Substitutions in a nanobody against a DUF5615 domain-containing protein

The target is a DUF5615 domain-containing protein from Alphaproteobacteria: MPKAATKLYLFLDNNVPDSIGRYLQRQGHSVQRQRFYIPADSPDPVVAMTALQARRILITQDKDFNSQRFQQDRFATLSRISLSGASVTLLPALKEHLALIEFKWSHGLQTKALRMIAFVKVGNVRFKA

The starting nanobody, numbered sequentially along its chain: QVQLQESGGGLVQAGGSLRLSCAASGRISSNYFMGWYRQAPGKEREFVATIYSKDLTAYADSVKGRFTISRDNAKNTVYLQMNSLKPEDTAVYYCAAAKATGIYSWRDYRSWSYWGQGTQVTVSS

Modelled complex:
């Protein structure tokens, strides 16, 4: 039985709880975790480039990825899902909004969108153009 | 509480067009998916199209380029414009709605909260 409306290919940076990775895998998504590919303390540009070169959506809590350097030049096509809030709320917030995130991704594939940037917290999901 | 009523079904020749409407009689807010499914005899309900906002839509591969879903929030209505109809499009078409936070899959009919009673579309050769 398919669990996901659209399969996502994801790269989780080291600060994202493993429970989120396990949940996403159970939903049928492809998950890579940072520590299996590059050191856990890798600089943010290395993390971003690794996800981009793997053609995966970066999942992160790190607000540094909101800076302009991660939205232009070699990072212009980087897709990401930014999680915020107390640690205990991250998985529930993702569960509540995952259907809409998958929908936005599916729409982007059909319209050949440059990238998807999503911001997720309890009670709210939004997308940056 | 949401009630959905489809209209606009009928008999049409292959290559023709129909426009289906779905009026909602409850409050549908901007955080709802609206969608169309169809069911041919002996088959499961099949995903046709889903809309979240006027610029955020998805389609089944079998209808891409021929069908267009749209939504008029002021009229609380969703539409399905069906062009270049084929005999294979013959089915009962159902309108559906669900809160985005209350659905696990917008492609899975079992995930949706509210359904209309359906409208028959028959495409003759």
């Amino acid at each position: 039985m398919p669990k996901a409306a659209t399969k996502l290919y994801l790269f989780l940076d080291n600060n994202v709880p493993d429970s989120i990775g396990r949940y996403l895998q159970r939903q049928g998504h492809s998950v890579q975790r940072q520590r299996f590919y590059i050191p856990a303390d890798s600089p943010d540009p290395v993390v971003a480039m690794t996800a981009l070169q793997a053609r995966r959506i970066l999942i992160t809590q790190d607000k540094d990825f909101n800076s302009q350097r991660f939205q232009q030049d070699r990072f212009a096509t980087l897709s990401r899902i930014s999680l915020s809030g107390a640690s205990v709320t991250l998985l529930p917030a993702l569960k509540e909004h995952l259907a809409l995130i998958e929908f936005k991704w599916s729409h982007g594939l059909q319209t050949k969108a440059l990238r998807m940037i999503a911001f997720v917290k309890v009670g709210n999901v939004r997308f940056k153009a | 509480q949401v009630q959905l009523q489809e209209s606009g079904g009928g008999l049409v020749q292959a290559g023709g067009s129909l426009r289906l409407s779905c009026a909602a009689s409850g409050r549908i807010s901007s955080n709802y998916f609206m969608g169309w499914y169809r069911q041919a005899p002996g088959k499961e309900r099949e995903f046709v199209a889903t809309i979240y906002s006027k610029d955020l839509t998805a389609y089944a591969d079998s209808v891409k380029g021929r069908f267009t879903i749209s939504r008029d929030n002021a009229k609380n209505t969703v539409y399905l414009q069906m062009n270049s109809l084929k005999p294979e499009d013959t089915a009962v078409y159902y309108c559906a709605a669900a809160k985005a936070t209350g659905i696990y899959s917008w492609r899975d009919y079992r995930s949706w909260s509210y359904w209309g009673q359906g409208t028959q579309v028959t495409v003759s050769s």

Every structure here, and every gain, loss or lack of change in binding, is computed rather than measured.

1. What happens when W106R puts an arginine into the binder's CDR3 loop? Predicted binding is far weaker than for the starting design, which remains the reference. The tryptophan rests against target A5, E102, F103 and S106, whereas the arginine variant cannot be placed on the target with confidence. A flexible, charged side chain is probably a poor replacement for the broad indole ring, even with a glutamate nearby.

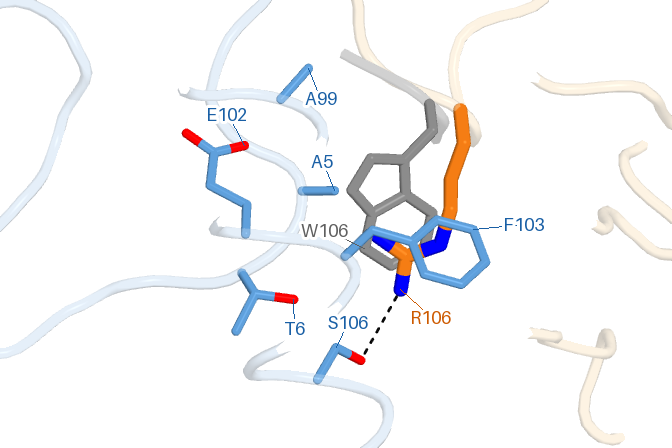
W106R, with the old side chain in gray, the new one in orange, and target residues including A5, E102, F103 and S106 in blue. Only one of the repeated predictions is pictured each time, with dashes for its possible hydrogen bonds; some don't hold up in repeat predictions, and the text doesn't count them.

2. How does CDR2 respond to Y52F and D55A together? Predicted binding is about the same, and neither substitution is kept. Phenylalanine covers target L100 and F103 as tyrosine does, suggesting that the ring matters more than its hydroxyl. Binder D55 makes a backbone hydrogen bond to target H107, while alanine only grazes that residue, at no evident net cost to the pair.

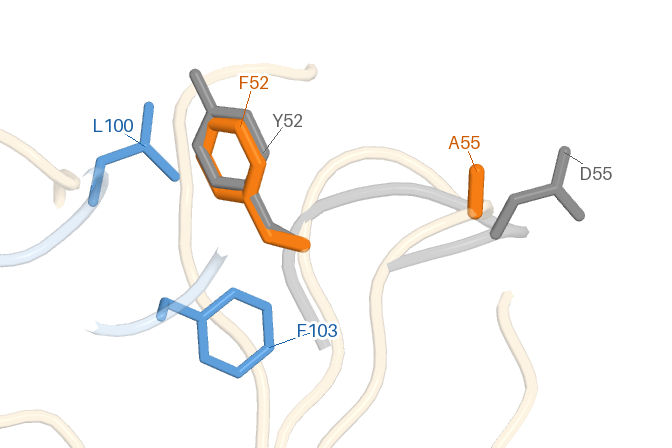
Y52F and D55A, shown with target L100 and F103.

3. What does I103N, a change from hydrophobic to polar in CDR3, do? It is predicted to weaken binding, so the isoleucine stays. Binder I103 only brushes target A99, yet the asparagine variant has no reliable bound arrangement. So slight a contact does not explain the loss; perhaps the isoleucine helps shape its own loop.

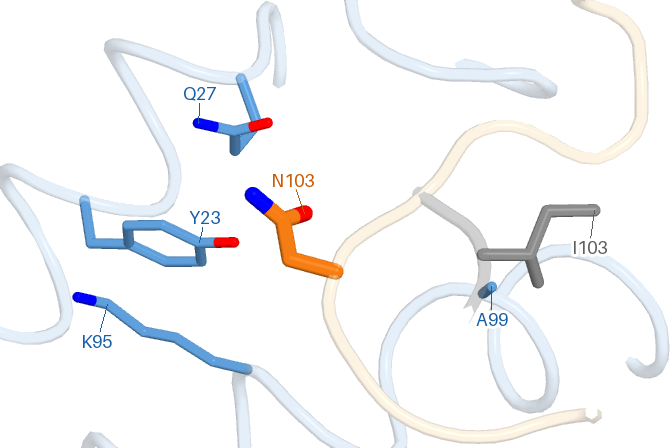
The I103N variant laid onto the reference pose, with target Y23, Q27, K95 and A99.

4. And an asparagine two places along, S105N? This is predicted to strengthen binding greatly, and the variant becomes the reference. Serine skims target K3, A4 and A5, in a loop near the start of the chain. Asparagine hydrogen-bonds to the backbone of K3 and settles against A5, probably because its amide reaches farther than a serine hydroxyl. The gain comes despite a lost contact between binder framework residue K64 and target Q110.

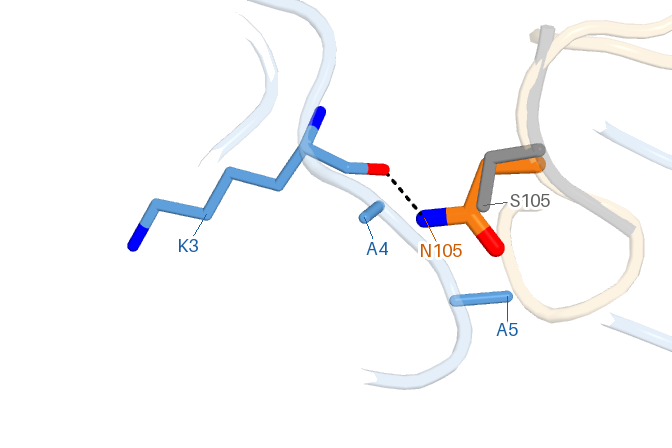
S105N beside target K3, A4 and A5.

5. What follows from two leucines, F33L in CDR1 and I103L in CDR3? The pair is predicted to weaken binding and is set aside. Binder F33 lies against both L100 and F103 of a target helix, but leucine reaches only F103. At binder position 103, either side chain just brushes target A99. The lost L100 contact is a plausible cause, although the two substitutions are not tested separately.

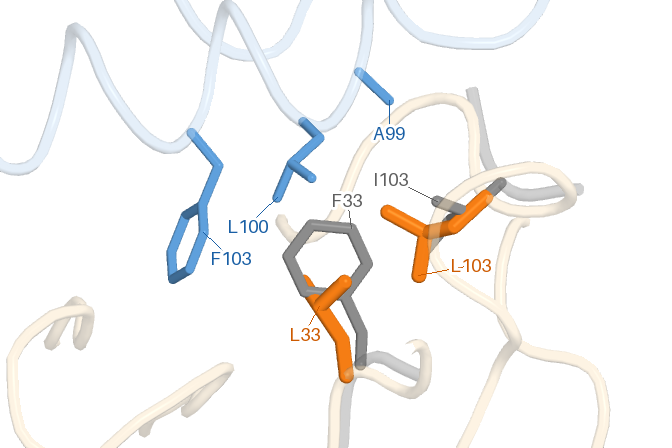
F33L and I103L, with target A99, L100 and F103.

6. Suppose F33V in CDR1 is combined with Y52M in CDR2: what then? Predicted binding weakens sharply, and the reference stands. Both original rings lie on target L100 and F103, and with valine and methionine the complex can no longer be modelled confidently. This hydrophobic patch may need broad aromatic faces, but the loss cannot be assigned to either position alone.

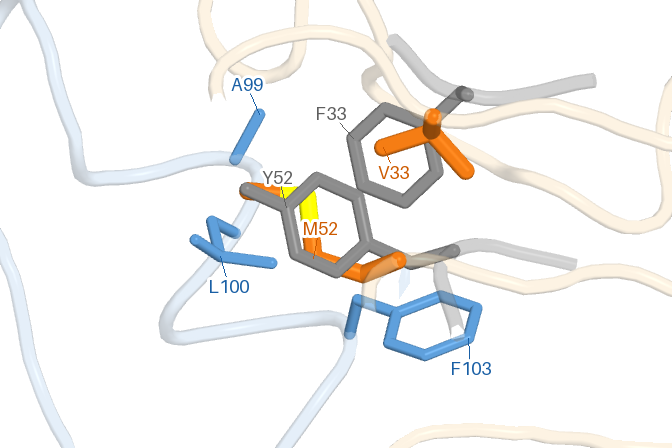
Y52M and F33V, with target A99, L100 and F103.

7. How does an aromatic side chain fare in CDR3 with N105Y? It is predicted to weaken binding severely and is dropped. Asparagine offers a hydrogen bond to the target K3 backbone and a contact with A5, while the tyrosine variant has no dependable placement. Tyrosine can form hydrogen bonds too, but its hydroxyl sits beyond a bulky ring that may not fit against this loop.

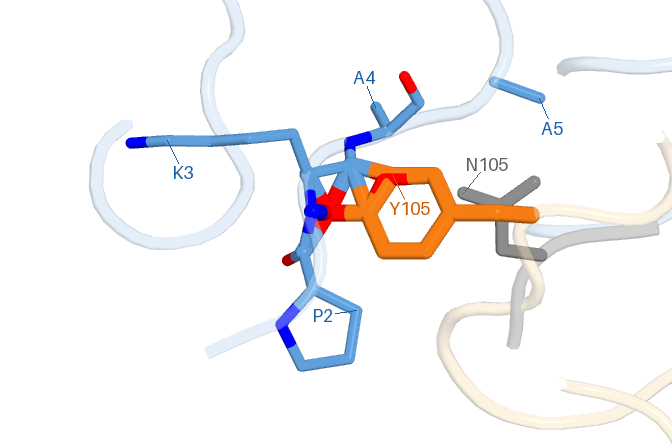
N105Y beside target P2, K3, A4 and A5.

8. What if N105Y is accompanied by F33M in CDR1? Predicted binding is again far weaker, and neither is retained. The reference holds target L100 and F103 through F33, and target K3 and A5 through N105; the variant's position is too uncertain to assign contacts. Since N105Y alone produces a large loss, we learn little about methionine at position 33.

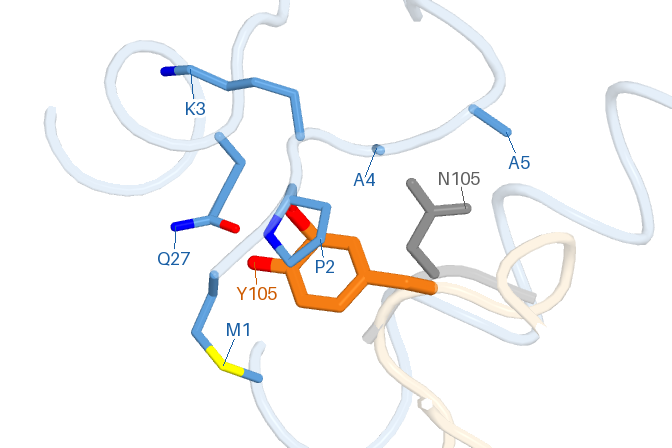
N105Y in the double variant, with target residues including K3, A4, A5 and Q27.

9. What about N105Q, which lengthens the amide side chain by one methylene? The substitution is predicted to weaken binding, so asparagine remains. Glutamine preserves the hydrogen bond to the target K3 backbone and touches A4 as well as A5, and binder K64 regains target Q110. These contacts do not account for the result. One possibility is that the longer, more flexible side chain costs more to hold in place.

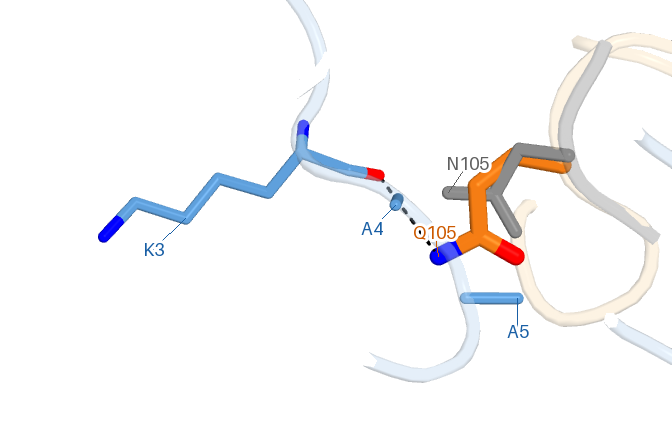
N105Q beside target K3, A4 and A5.

10. Does G102K, a lysine for a glycine in CDR3, make a difference? Predicted binding is essentially unchanged, and the glycine is kept. Neither residue makes a lasting contact with the target, so the added bulk and charge probably lie outside the interface.

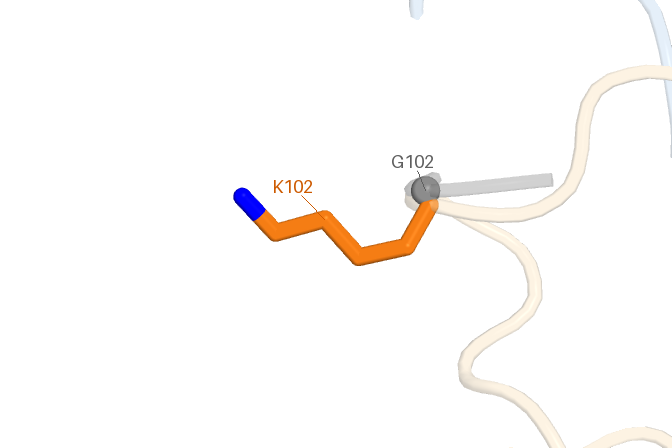
G102K, with no target residue close enough to be drawn.

11. What does a positive charge do elsewhere in CDR3, with Y104R? The predicted effect is neutral, leaving the reference as it is. Tyrosine leans on target P2, whereas arginine contacts and hydrogen-bonds to target Q27 and forms a salt bridge with E102. The new interactions bring no net benefit, perhaps because they only repay the lost proline contact and the cost of taking polar groups out of water.

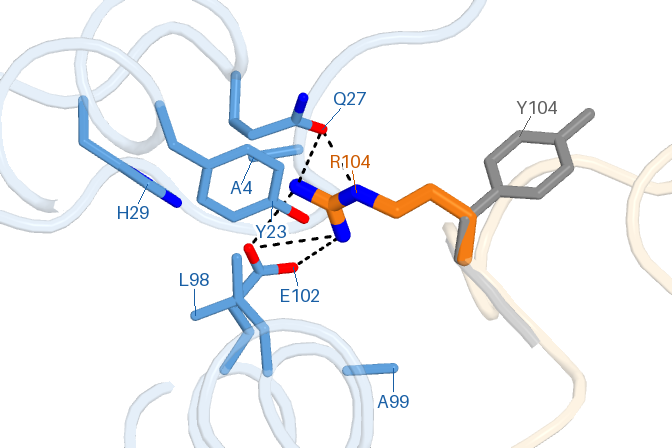
Y104R among target residues including Y23, Q27, A99 and E102.

12. What comes of enlarging a CDR2 side chain through A58I? It is predicted to strengthen binding, and this variant, which also carries N105, becomes the reference. Alanine meets only target F103, while isoleucine extends along the helix to S106, H107 and Q110, apparently filling space that a methyl group leaves open. Elsewhere, binder Y59 gains a backbone hydrogen bond to target Q110, and binder W106 gains a hydrogen bond to the backbone of target A99.

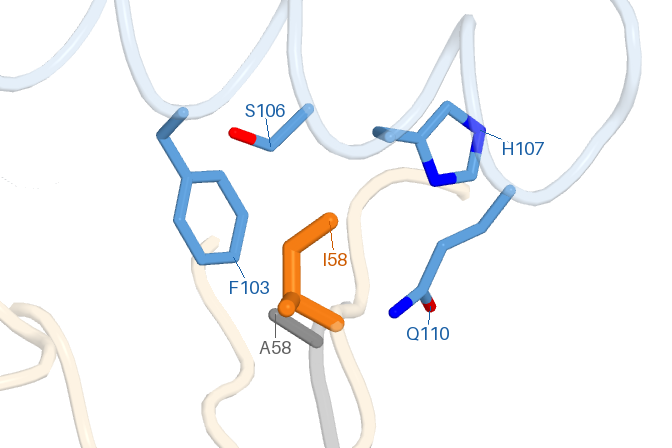
A58I with target F103, S106, H107 and Q110.

13. Where do I58V in CDR2 and Y104K in CDR3 take the design? Together they are predicted to strengthen binding, and both enter the reference. Valine keeps target F103, S106 and H107 but gives up Q110. The lysine trades tyrosine's contact with target P2 for glancing ones with Q27 and A99, while binder W106 picks up target E102. A smaller branched residue may let the interface settle more comfortably, but the contacts offer no clear explanation, and neither substitution can take the credit alone.

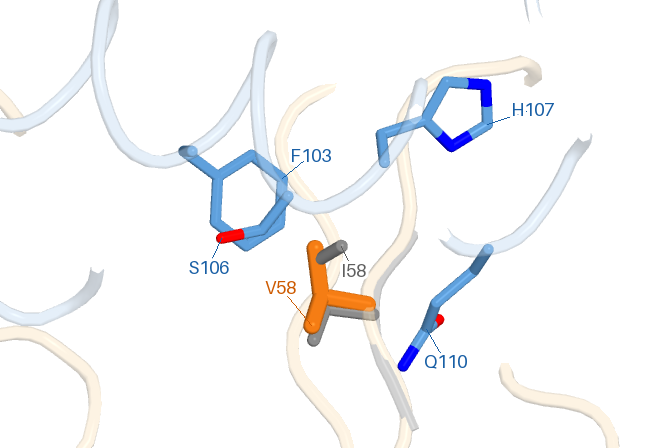
I58V with target F103, S106, H107 and Q110.

14. How does the neighboring CDR2 position respond to T57N? Binding is predicted to stay about level, and threonine is retained. Both residues make a backbone hydrogen bond to target H107. An interaction made through the main chain can survive a change of side chain, which probably explains the tolerance.

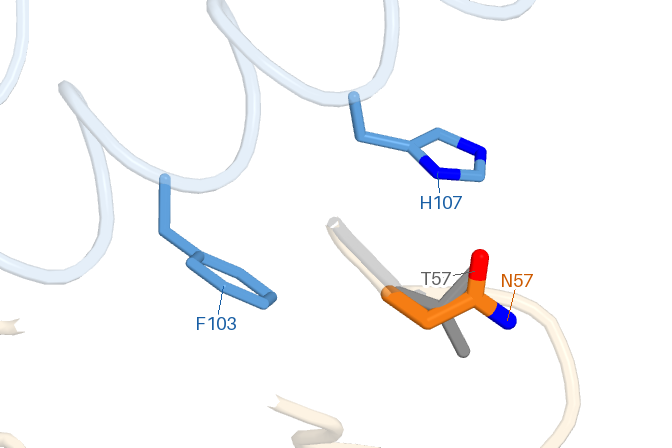
T57N with target F103 and H107.

15. What is the effect of pairing Y52H with V58G in CDR2? The combination is predicted to weaken binding greatly and is not adopted. Histidine still sits on target L100 and F103, but valine's contacts with F103, S106 and H107 give way to faint glycine contacts with F103 and Q110. Binder D55 also loses its backbone hydrogen bond to target H107, and binder W106 its packing against target A99 and E102. Removing the valine side chain may loosen the wider interface, though histidine could contribute too.

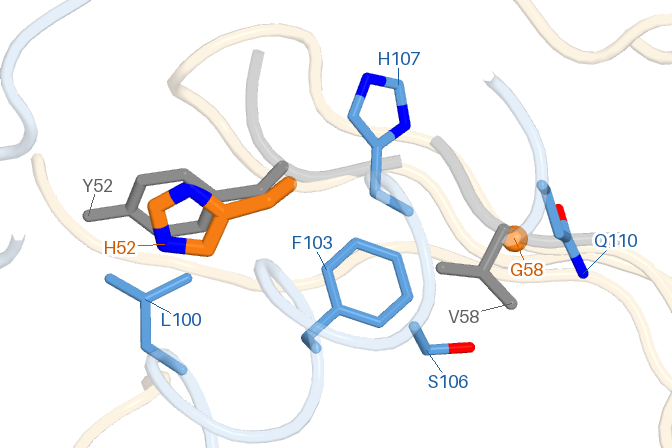
V58G and Y52H, with target L100, F103, S106, H107 and Q110.

The best design overall is variant 13, which carries A58V, Y104K and S105N and is predicted to bind far more strongly than the starting nanobody: QVQLQESGGGLVQAGGSLRLSCAASGRISSNYFMGWYRQAPGKEREFVATIYSKDLTVYADSVKGRFTISRDNAKNTVYLQMNSLKPEDTAVYYCAAAKATGIKNWRDYRSWSYWGQGTQVTVSS

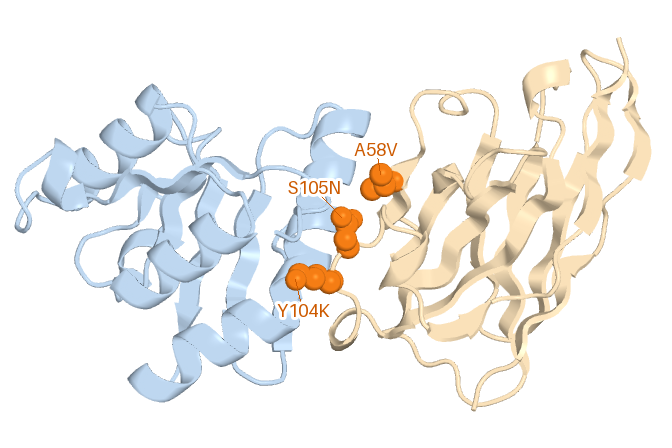
The final complex, with the target in pale blue, the binder in pale orange, and side chains that differ from the start as orange spheres.

What, then, does this target want from a binder? The predictions favor hydrophobic cover for the helix around target F103, supplied by binder F33, T50, Y52, L56, V58 and W106. They favor keeping tryptophan at binder position 106 and aromatic rings at 33 and 52, where position 52 appears to accept phenylalanine as well as tyrosine. Position 58 suits a branched hydrophobic residue: isoleucine improves on alanine, and valine does better still when paired with lysine at binder position 104.

Around that core, the modelled interface relies on hydrogen bonds involving the main chain. Binder D55, T57 and Y59 engage target H107 and Q110, while binder N105 and R107 hold the backbone of target K3 and A5. At position 105, asparagine is preferred to serine, glutamine and especially tyrosine.

The predictions argue against arginine at binder position 106, asparagine at 103, replacing both rings at 33 and 52, and glycine at 58 combined with histidine at 52. A positive charge alone, as lysine at binder position 102 or arginine at 104, brings no predicted gain, even when it forms a salt bridge.